Designing an antibody Fv against an ATP synthase epsilon chain

The target is the ATP synthase epsilon chain from Candidatus Pelagibacterales, or possibly one domain of it: MEDNFKLEIISPEKIIFSDDCTMVTLPSYEGDMSLLKHHISIITFLRPGIIKIQKNNGNFEEFLVQDGTVEYFNDSLVVLSSSVINIKNVLKEFLDNLNKDTQNRLMDKDISDHDRYTLNHKLEVIKEIRV

The starting Fv, numbered sequentially along each chain, is: VH: EVQLVQSGPELKKPGASVKVSCKASGYLFTYFPINWVRQAPGQGLEWMGWIRARRGELTYADDFKGRFVFSLDTSVSTAYLQISSLKAEDTAVYYCERFGPGGNWGQGTLVTVSS VL: DIQVTQSPSSLSASVGDRVTITCITSTDIYIGLNWYQQKPGKVPKLLISGASLLQPGVPSRFSGSGSGTDFTLTISSLQPEDVATYYCLQIYSLPFTFGQGTKVEIK

Folding the sequences together gives this model.
Amino acid sequence: MEDNFKLEIISPEKIIFSDDCTMVTLPSYEGDMSLLKHHISIITFLRPGIIKIQKNNGNFEEFLVQDGTVEYFNDSLVVLSSSVINIKNVLKEFLDNLNKDTQNRLMDKDISDHDRYTLNHKLEVIKEIRV
Amino acid sequence: EVQLVQSGPELKKPGASVKVSCKASGYLFTYFPINWVRQAPGQGLEWMGWIRARRGELTYADDFKGRFVFSLDTSVSTAYLQISSLKAEDTAVYYCERFGPGGNWGQGTLVTVSS
Amino acid sequence: DIQVTQSPSSLSASVGDRVTITCITSTDIYIGLNWYQQKPGKVPKLLISGASLLQPGVPSRFSGSGSGTDFTLTISSLQPEDVATYYCLQIYSLPFTFGQGTKVEIK
């Protein structure tokens, strides 16, 4: 008998996450709430915060949410949210956009030597963070 | 963009039936419940119940068990409210609403029951 | 069923006033309460979910607070466009239950 349950995180546009999990920690008003198999049936709400997921394979995932309704029935956990993103994707996209903007500014032919030095240093810092 | 478009106003006699439609677009229709809400003239909002295709969820509030039937046609992303044996007190605006964060309301359907 | 008692049933205030509306539930509903605004002749609109989460596009003068059984909607500085009837809805347990509504007017 497995100690897992199904988690689905769903936005209006798409299914964000769907997998078997052993534990899910949800951001609640008074602190984190952890759900495991055999939890009682509930309907409740998420506060802005991090959903922490321990998957059946032992790996972990984290999602940043701004809102959500939570339904737990029959070993199935459903999170409906209009604002949810995997933490890994937020950091990558942010850094990618910052790198792109910095490189575009370096393409300006009227850029001063000081600004070029500063922007090149910024690119090196971005590369170190991405590694 | 999420939209809920309801069928037009209905004028019915007591004892007749009516079927209100609520066509949804812009979201995963089967994953979100649809609430049905009634507002009689000059009155507040009443939660009638909800329905969702996924997991087969269906709940009616006590006052709406019997003559009120919710249904879905997922092939056209449409929710339905059917009211049978209409009474004068069924005169109201009937709203559909997508349950969940950022929820959206249909424009309402006025049903008038008059002799 | 969870009873929801909303007060006041109506109020009249001046532009710029702080307005508070209260919903009290018959049992502990944690934060499972939404606030809705219905302007005259319009469809209802979700303002606040989960007691305190302001919806996108809603002015920051609106705020919600409370947990358990006592909940408050606050308009920090009433504006003419805020004339509406406000409803709370408990969404903690089926069947869901609306409060009676609060009609807000400018005097």
């Amino acid at each position: 008998m497995e100690d897992n349950f199904k988690l689905e995180i769903i936005s209006p546009e798409k299914i964000i996450f769907s997998d078997d999990c052993t534990m899910v920690t949800l951001p609640s008003y008074e602190g984190d709430m952890s759900l495991l198999k055999h939890h009682i049936s509930i309907i409740t709400f998420l506060r802005p915060g991090i959903i922490k997921i321990q998957k059946n394979n032992g790996n972990f995932e984290e999602f940043l949410v701004q809102d959500g309704t939570v339904e737990y029935f029959n070993d199935s956990l459903v999170v409906l949210s209009s604002s949810v993103i995997n933490i890994k994707n937020v950091l990558k996209e942010f850094l990618d956009n910052l790198n792109k903007d910095t490189q575009n500014r370096l393409m300006d032919k009227d850029i001063s030597d000081h600004d070029r030095y500063t922007l090149n240093h910024k690119l090196e810092v971005i590369k170190e963070i991405r590694v | 963009e999420v939209q809920l478009v309801q069928s037009g106003p209905e004028l019915k006699k007591p004892g007749a039936s009516v079927k209100v439609s609520c066509k949804a677009s812009g979201y995963l229709f089967t994953y979100f419940p649809i609430n049905w809400v009634r507002q009689a003239p000059g009155q507040g909002l009443e939660w009638m119940g909800w329905i969702r295709a996924r997991r087969g969820e269906l709940t009616y509030a006590d006052d709406f068990k019997g003559r009120f039937v919710f249904s879905l046609d997922t092939s056209v992303s449409t929710a339905y409210l059917q009211i049978s044996s209409l009474k004068a007190e069924d005169t109201a605006v009937y709203y559909c609403e997508r349950f969940g964060p950022g929820g959206n309301w249909g424009q309402g359907t006025l049903v008038t029951v008059s002799s | 069923d969870i009873q929801v008692t909303q007060s006041p049933s109506s109020l009249s205030a001046s532009v710029g006033d702080r307005v508070t509306i209260t919903c009290i539930t018959s049992t502990d509903i944690y934060i499972g309460l939404n606030w809705y605004q219905q302007k005259p002749g319009k469809v209802p609109k979700l303002l606040i979910s989960g007691a305190s989460l302001l919806q996108p596009g809603v002015p920051s003068r609106f705020s919600g607070s409370g947990s358990g059984t006592d909940f408050t909607l606050t308009i920090s500085s009433l504006q003419p466009e805020d004339v509406a009837t406000y409803y709370c809805l408990q969404i903690y347990s089926l069947p869901f239950t609306f409060g009676q509504g609060t009609k807000v007017e400018i005097k």

All structures and binding effects here are computed, and none is measured.

The first mutant is heavy-chain R98P/F99L, in CDR-H3. The starting design has no reliable pose, so neither old residue has known contacts. Does this pair raise predicted binding? It doesn't; it lowers it. The mutant's pose is also uncertain, leaving no contacts to explain why. The start remains the working design.

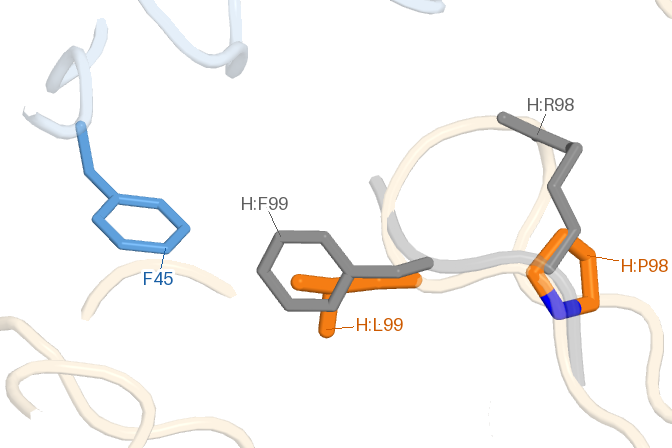
Heavy-chain R98P/F99L near target Phe45, with the old binder laid onto the new pose, old side chains gray, new ones orange and target residues blue. Dashes in these pictures mark polar contacts in a single prediction; the text goes by what most predictions agree on, which may be fewer bonds.

Light-chain I91L/Y92R changes two CDR-L3 residues whose contacts are likewise unknown. Should it be considered a downgrade? No, it is a predicted upgrade, and becomes the working design. A credible pose emerges, with Leu91 against target Phe45 and Arg92 grazing target Ile42 and Ile43. The pair may anchor the loop on this hydrophobic patch, though neither swap can be credited alone.

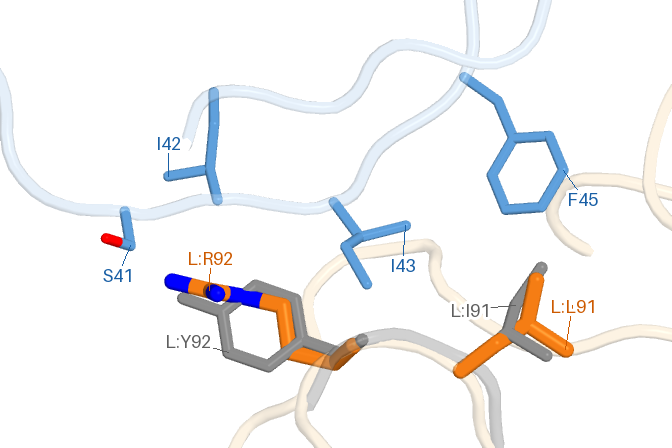
Light-chain I91L/Y92R beside target Ile42, Ile43 and Phe45, with the old binder laid onto the new pose.

Heavy-chain Y27R comes with light-chain S52G/L53Y. Tyr27, in CDR-H1, rests on target Pro12; in CDR-L2, Ser52 hydrogen-bonds to target His114 and Leu53 brushes target Tyr29. Does this mutant show enhanced affinity? No, predicted affinity is greatly diminished, and the pose becomes unreliable. Losing a ring, losing a hydroxyl or adding bulk at 53 could each contribute.

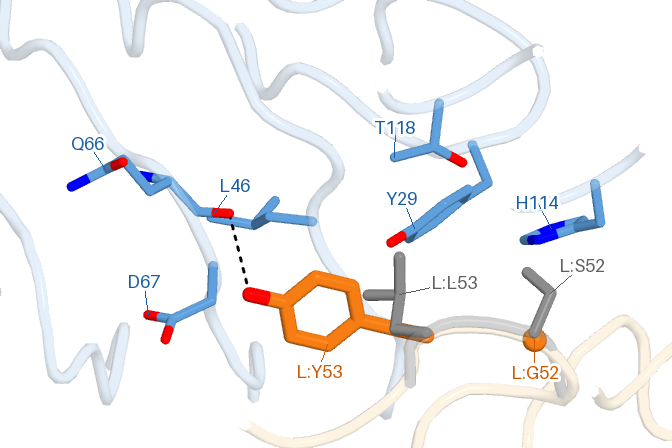
Light-chain S52G/L53Y near target Tyr29 and His114.

Heavy-chain Y31F is paired with light-chain L91I/R92Y. Tyr31, in CDR-H1, lies against target Ile10 and Ile15, while Leu91 and Arg92 meet the patch around target Ile43 and Phe45. Is there cause for worry? Yes, binding is predicted to worsen sharply, and no dependable pose remains. The light-chain swaps undo the earlier gain, making them the likely cause.

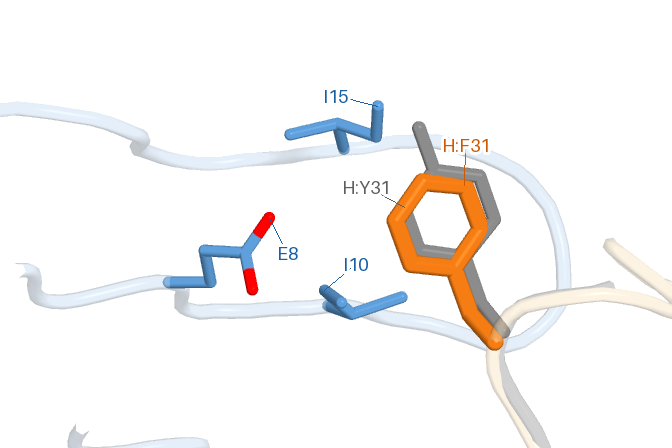
Heavy-chain Y31F near target Glu8, Ile10 and Ile15.

Consider heavy-chain R54K/R55N/R98V. In CDR-H2, Arg54 forms a salt bridge with target Glu8, close to target Lys6, and Arg55 hydrogen-bonds to target Ser76. Arg98 only skims target Pro12. Is there any binding benefit? None; the trio is a large predicted liability, and the pose is no longer trustworthy. Weakened polar contacts around Glu8 may be responsible, but Arg98 could also matter to the shape of CDR-H3.

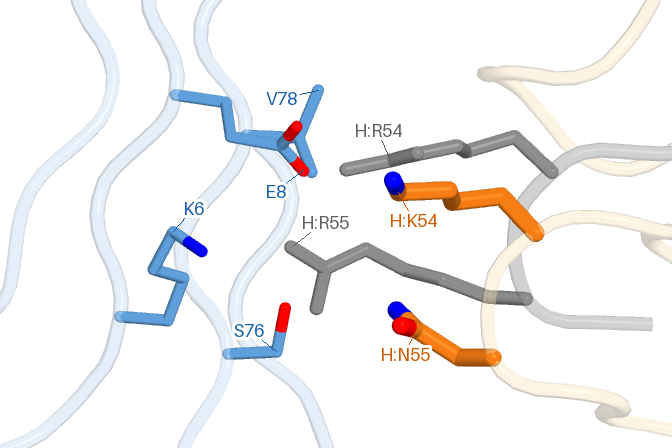
Heavy-chain R54K/R55N near target Lys6, Glu8 and Ser76.

Heavy-chain P101L comes with light-chain L94S. Pro101, in CDR-H3, sits against target Asp67, Gly68, Leu80 and Ser81, whereas Leu94 has no consistent partner. Does this strengthen, weaken or preserve binding? It preserves it, by this prediction, and the working design stays. Leu101 trades Asp67 and Gly68 for target Pro12 and Ser82, and Ser94 finds no partner either. The backbone of heavy-chain Gly100 gains a hydrogen bond to target Thr69, while heavy-chain Phe99 leaves Leu80. These exchanges may cancel.

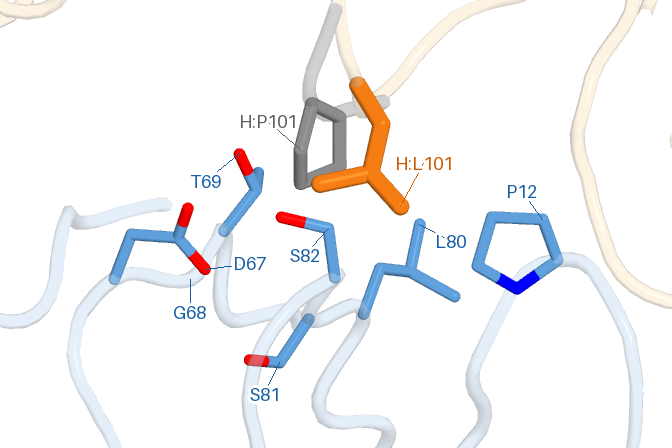
Heavy-chain P101L among target Pro12, Asp67, Gly68, Leu80 and Ser81.

Heavy-chain P101L is now combined with light-chain S49Y/S93T. Pro101 has the same neighbors as before, framework Ser49 touches target Phe45, and Ser93, in CDR-L3, makes no lasting contact. Does this raise predicted binding? It does, and all three swaps enter the working design. Leu101 meets target Pro12, Leu80 and Ser81, with the same changes at Gly100 and Phe99. Tyr49 lies on Phe45, and Thr93 grazes target Ser41. Tyrosine's broad ring plausibly covers Phe45 better than serine can, although no mutant isolates it.

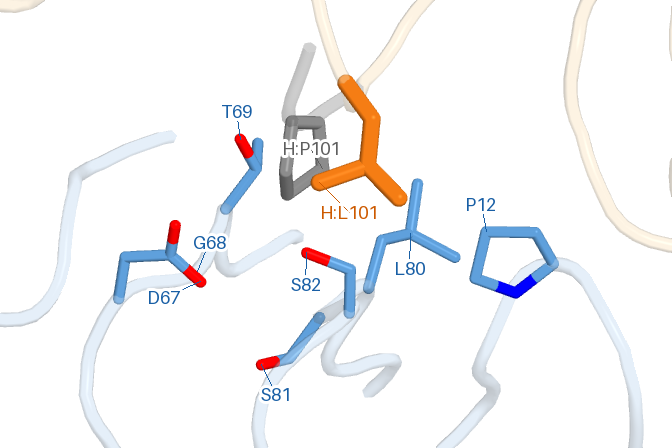
Heavy-chain P101L with target Pro12, Thr69, Leu80 and Ser81.

Heavy-chain Y27W enlarges the ring that rests on target Pro12. Is this a downgrade? No, it is predicted to be essentially a lateral move, and Tyr27 stays. Tryptophan touches the same proline and nothing new, suggesting that tyrosine already offers enough surface.

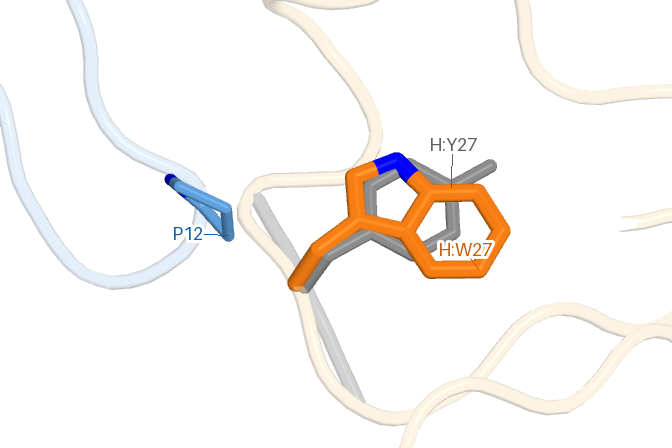
Heavy-chain Y27W beside target Pro12.

Heavy-chain F32W changes a CDR-H1 residue nestled among target Ile10, Ser11, Pro12 and Leu80. Is affinity enhanced? No, predicted affinity is diminished. Trp32 keeps those neighbors and adds a hydrogen bond to the Ser11 backbone, and heavy-chain Leu101 reaches target Ser82. The contacts do not explain the decline; perhaps the larger ring fits awkwardly.

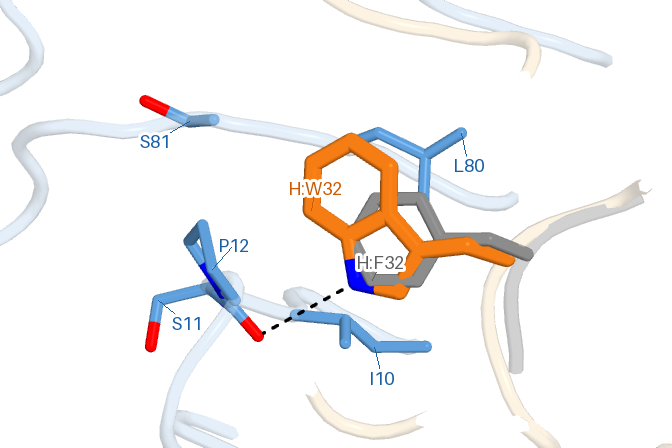
Heavy-chain F32W among target Ile10, Ser11, Pro12 and Leu80.

Light-chain L53V shortens a side chain that now leans on target Tyr29. Should that be a concern? No, it is expected to enhance binding, and it joins the working design. Val53 keeps the Tyr29 contact. Light-chain Ile31 gains target Glu30, light-chain Arg92 hydrogen-bonds to the backbone of target Ile43, and heavy-chain Leu101 reaches target Ser82. A compact residue here may let the Fv settle closer.

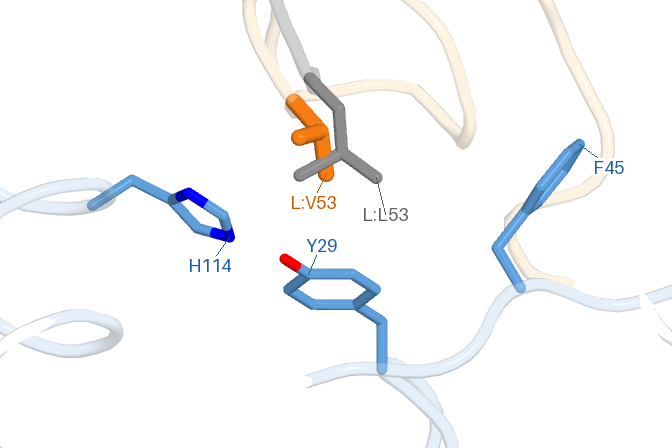
Light-chain L53V near target Tyr29, Phe45 and His114.

Heavy-chain L101F puts a ring where leucine touches target Pro12, Leu80, Ser81 and Ser82. Does it bring any benefit? None; it is a predicted liability. Phe101 has the same partners, so the contacts give no clear reason. A flat, rigid ring may suit this space less well than leucine does.

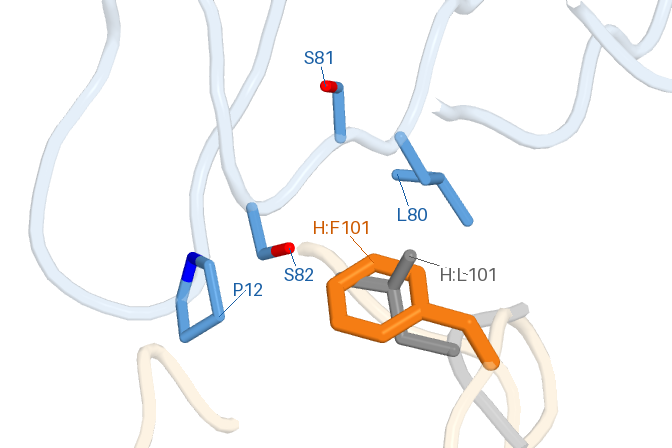
Heavy-chain L101F among target Pro12, Leu80, Ser81 and Ser82.

Heavy-chain L28V alters CDR-H1, where Leu28 lies along target Pro12, Glu13 and Lys14 and makes a backbone-to-backbone hydrogen bond with Pro12. Is binding strengthened, weakened or preserved? Strengthened, by this prediction, so the swap is carried forward. Val28 keeps the hydrogen bond but packs only against Glu13. Heavy-chain Tyr31 picks up Lys14, and heavy-chain Leu101 loses target Ser82. The smaller residue may let the two loops fit together more comfortably.

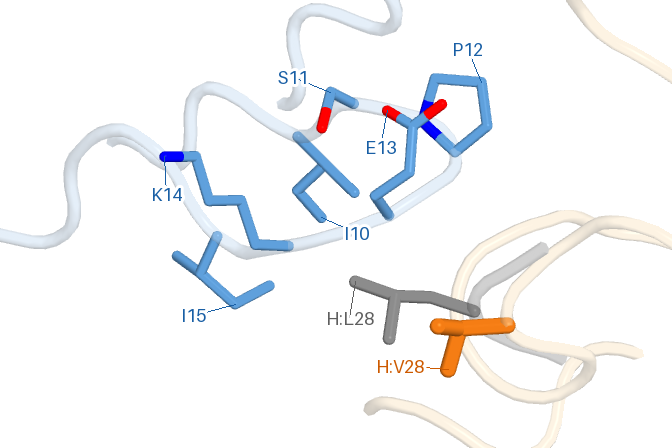
Heavy-chain L28V beside target Pro12, Glu13 and Lys14.

Heavy-chain Y31F, now alone, removes the hydroxyl from a ring touching target Ile10, Lys14 and Ile15. Does it raise predicted binding? It doesn't; binding is flat, and Tyr31 stays. Phe31 keeps the same partners, so the hydroxyl seems dispensable. This supports blaming light-chain L91I/R92Y for the earlier collapse.

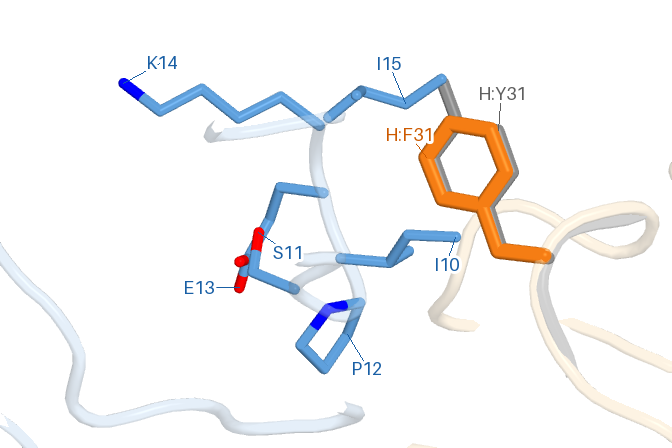
Heavy-chain Y31F against target Ile10, Lys14 and Ile15.

Heavy-chain R55K accompanies light-chain R92Y. Arg55 now packs and forms a salt bridge with target Glu8, and hydrogen-bonds to target Ser76, near target Lys6. Arg92 forms a salt bridge with target Glu30, touches target Ile42, and bonds to the Ile43 backbone through both its side chain and its backbone. Is this mutant a downgrade? Yes, a predicted downgrade. Lys55 keeps the salt bridge and hydrogen bond, though not the packing. Tyr92 retains Ile42 and the backbone pairing but loses both polar side-chain links, making it the likelier cause.

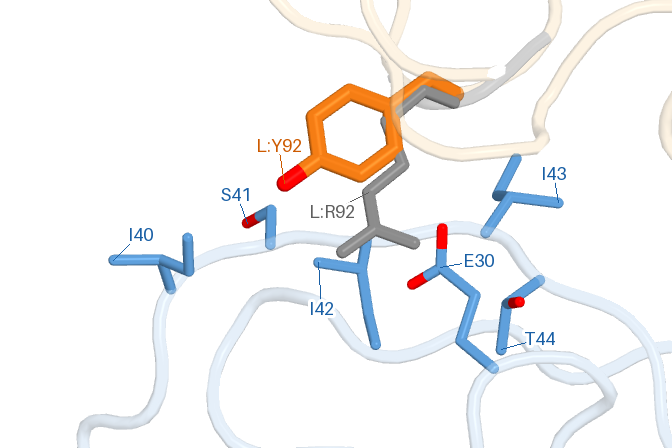
Light-chain R92Y near target Glu30, Ile42 and Ile43.

In heavy-chain Y31F/R55Y, Tyr31 again starts against target Ile10, Lys14 and Ile15, and Arg55 against target Glu8 and Ser76. Is affinity enhanced? No, predicted affinity is comparable, and the working design stands. Phe31 keeps its neighbors, while Tyr55 hydrogen-bonds to Glu8 and packs against it and target Val78. That packing, with relief from the like charge of target Lys6, may offset the lost salt bridge and Ser76 bond.

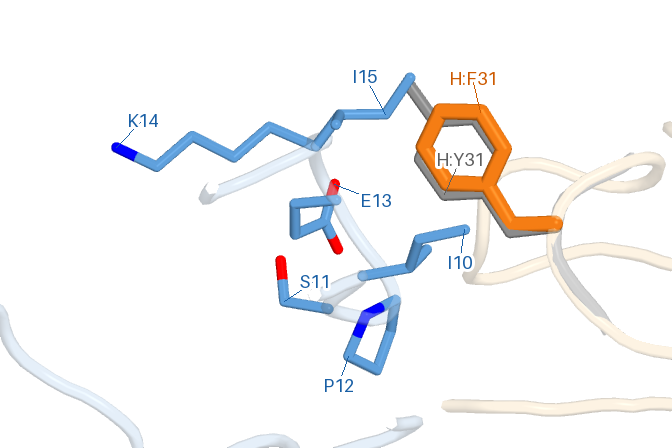
Heavy-chain Y31F with target Ile10, Lys14 and Ile15.

Light-chain I31F enlarges a CDR-L1 residue lying against target Tyr29 and Glu30. Is there reason for concern? Yes, binding is predicted to worsen. Phe31 touches Glu30 but loses Tyr29, suggesting that the ring cannot sit where isoleucine does.

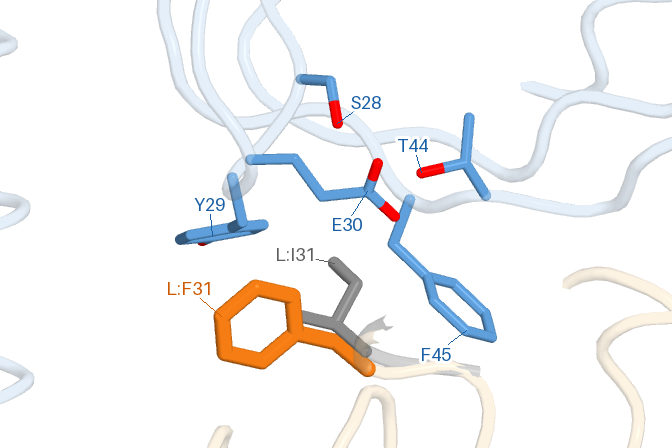
Light-chain I31F beside target Tyr29 and Glu30.

The best design carries heavy-chain L28V/P101L and light-chain S49Y/L53V/I91L/Y92R/S93T. It has a confident modelled interface and is predicted to bind far better than the start: VH: EVQLVQSGPELKKPGASVKVSCKASGYVFTYFPINWVRQAPGQGLEWMGWIRARRGELTYADDFKGRFVFSLDTSVSTAYLQISSLKAEDTAVYYCERFGLGGNWGQGTLVTVSS VL: DIQVTQSPSSLSASVGDRVTITCITSTDIYIGLNWYQQKPGKVPKLLIYGASVLQPGVPSRFSGSGSGTDFTLTISSLQPEDVATYYCLQLRTLPFTFGQGTKVEIK

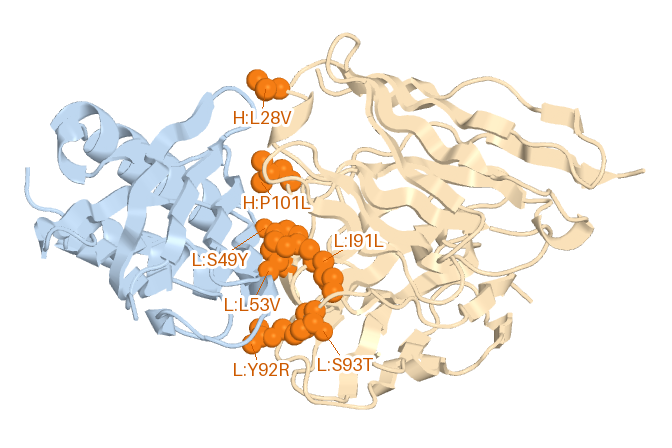
The final complex, with the target pale blue, the binder pale orange and side chains that differ from the start as orange spheres.

On the light chain, the predictions favor covering target Phe45 and Ile43 with hydrophobic residues, here Tyr49, Leu91 and Phe96, while Arg92 reaches target Glu30 and the Ile43 backbone. They favor compact aliphatic residues, light-chain Val53 and Ile31, against target Tyr29. Light-chain Ser52 supplies a hydrogen bond to target His114.

On the heavy chain, they favor rings at 27, 31 and 32, with Val28 and Leu101, around target Ile10, Pro12, Ile15 and Leu80. Heavy-chain Arg54 and Arg52 pair with target Glu8 and Glu71, respectively, and position 55 accepts arginine or tyrosine. Heavy-chain Phe99 covers target Ile43 and Thr69, and heavy-chain Trp50 meets target Phe73, though several of these roles rest on modelled contacts alone.

The predictions argue against larger rings at heavy-chain 32 and 101 or light-chain 31, and against reverting light-chain 91 and 92. On this target they appear to reward a close fit more than extra bulk.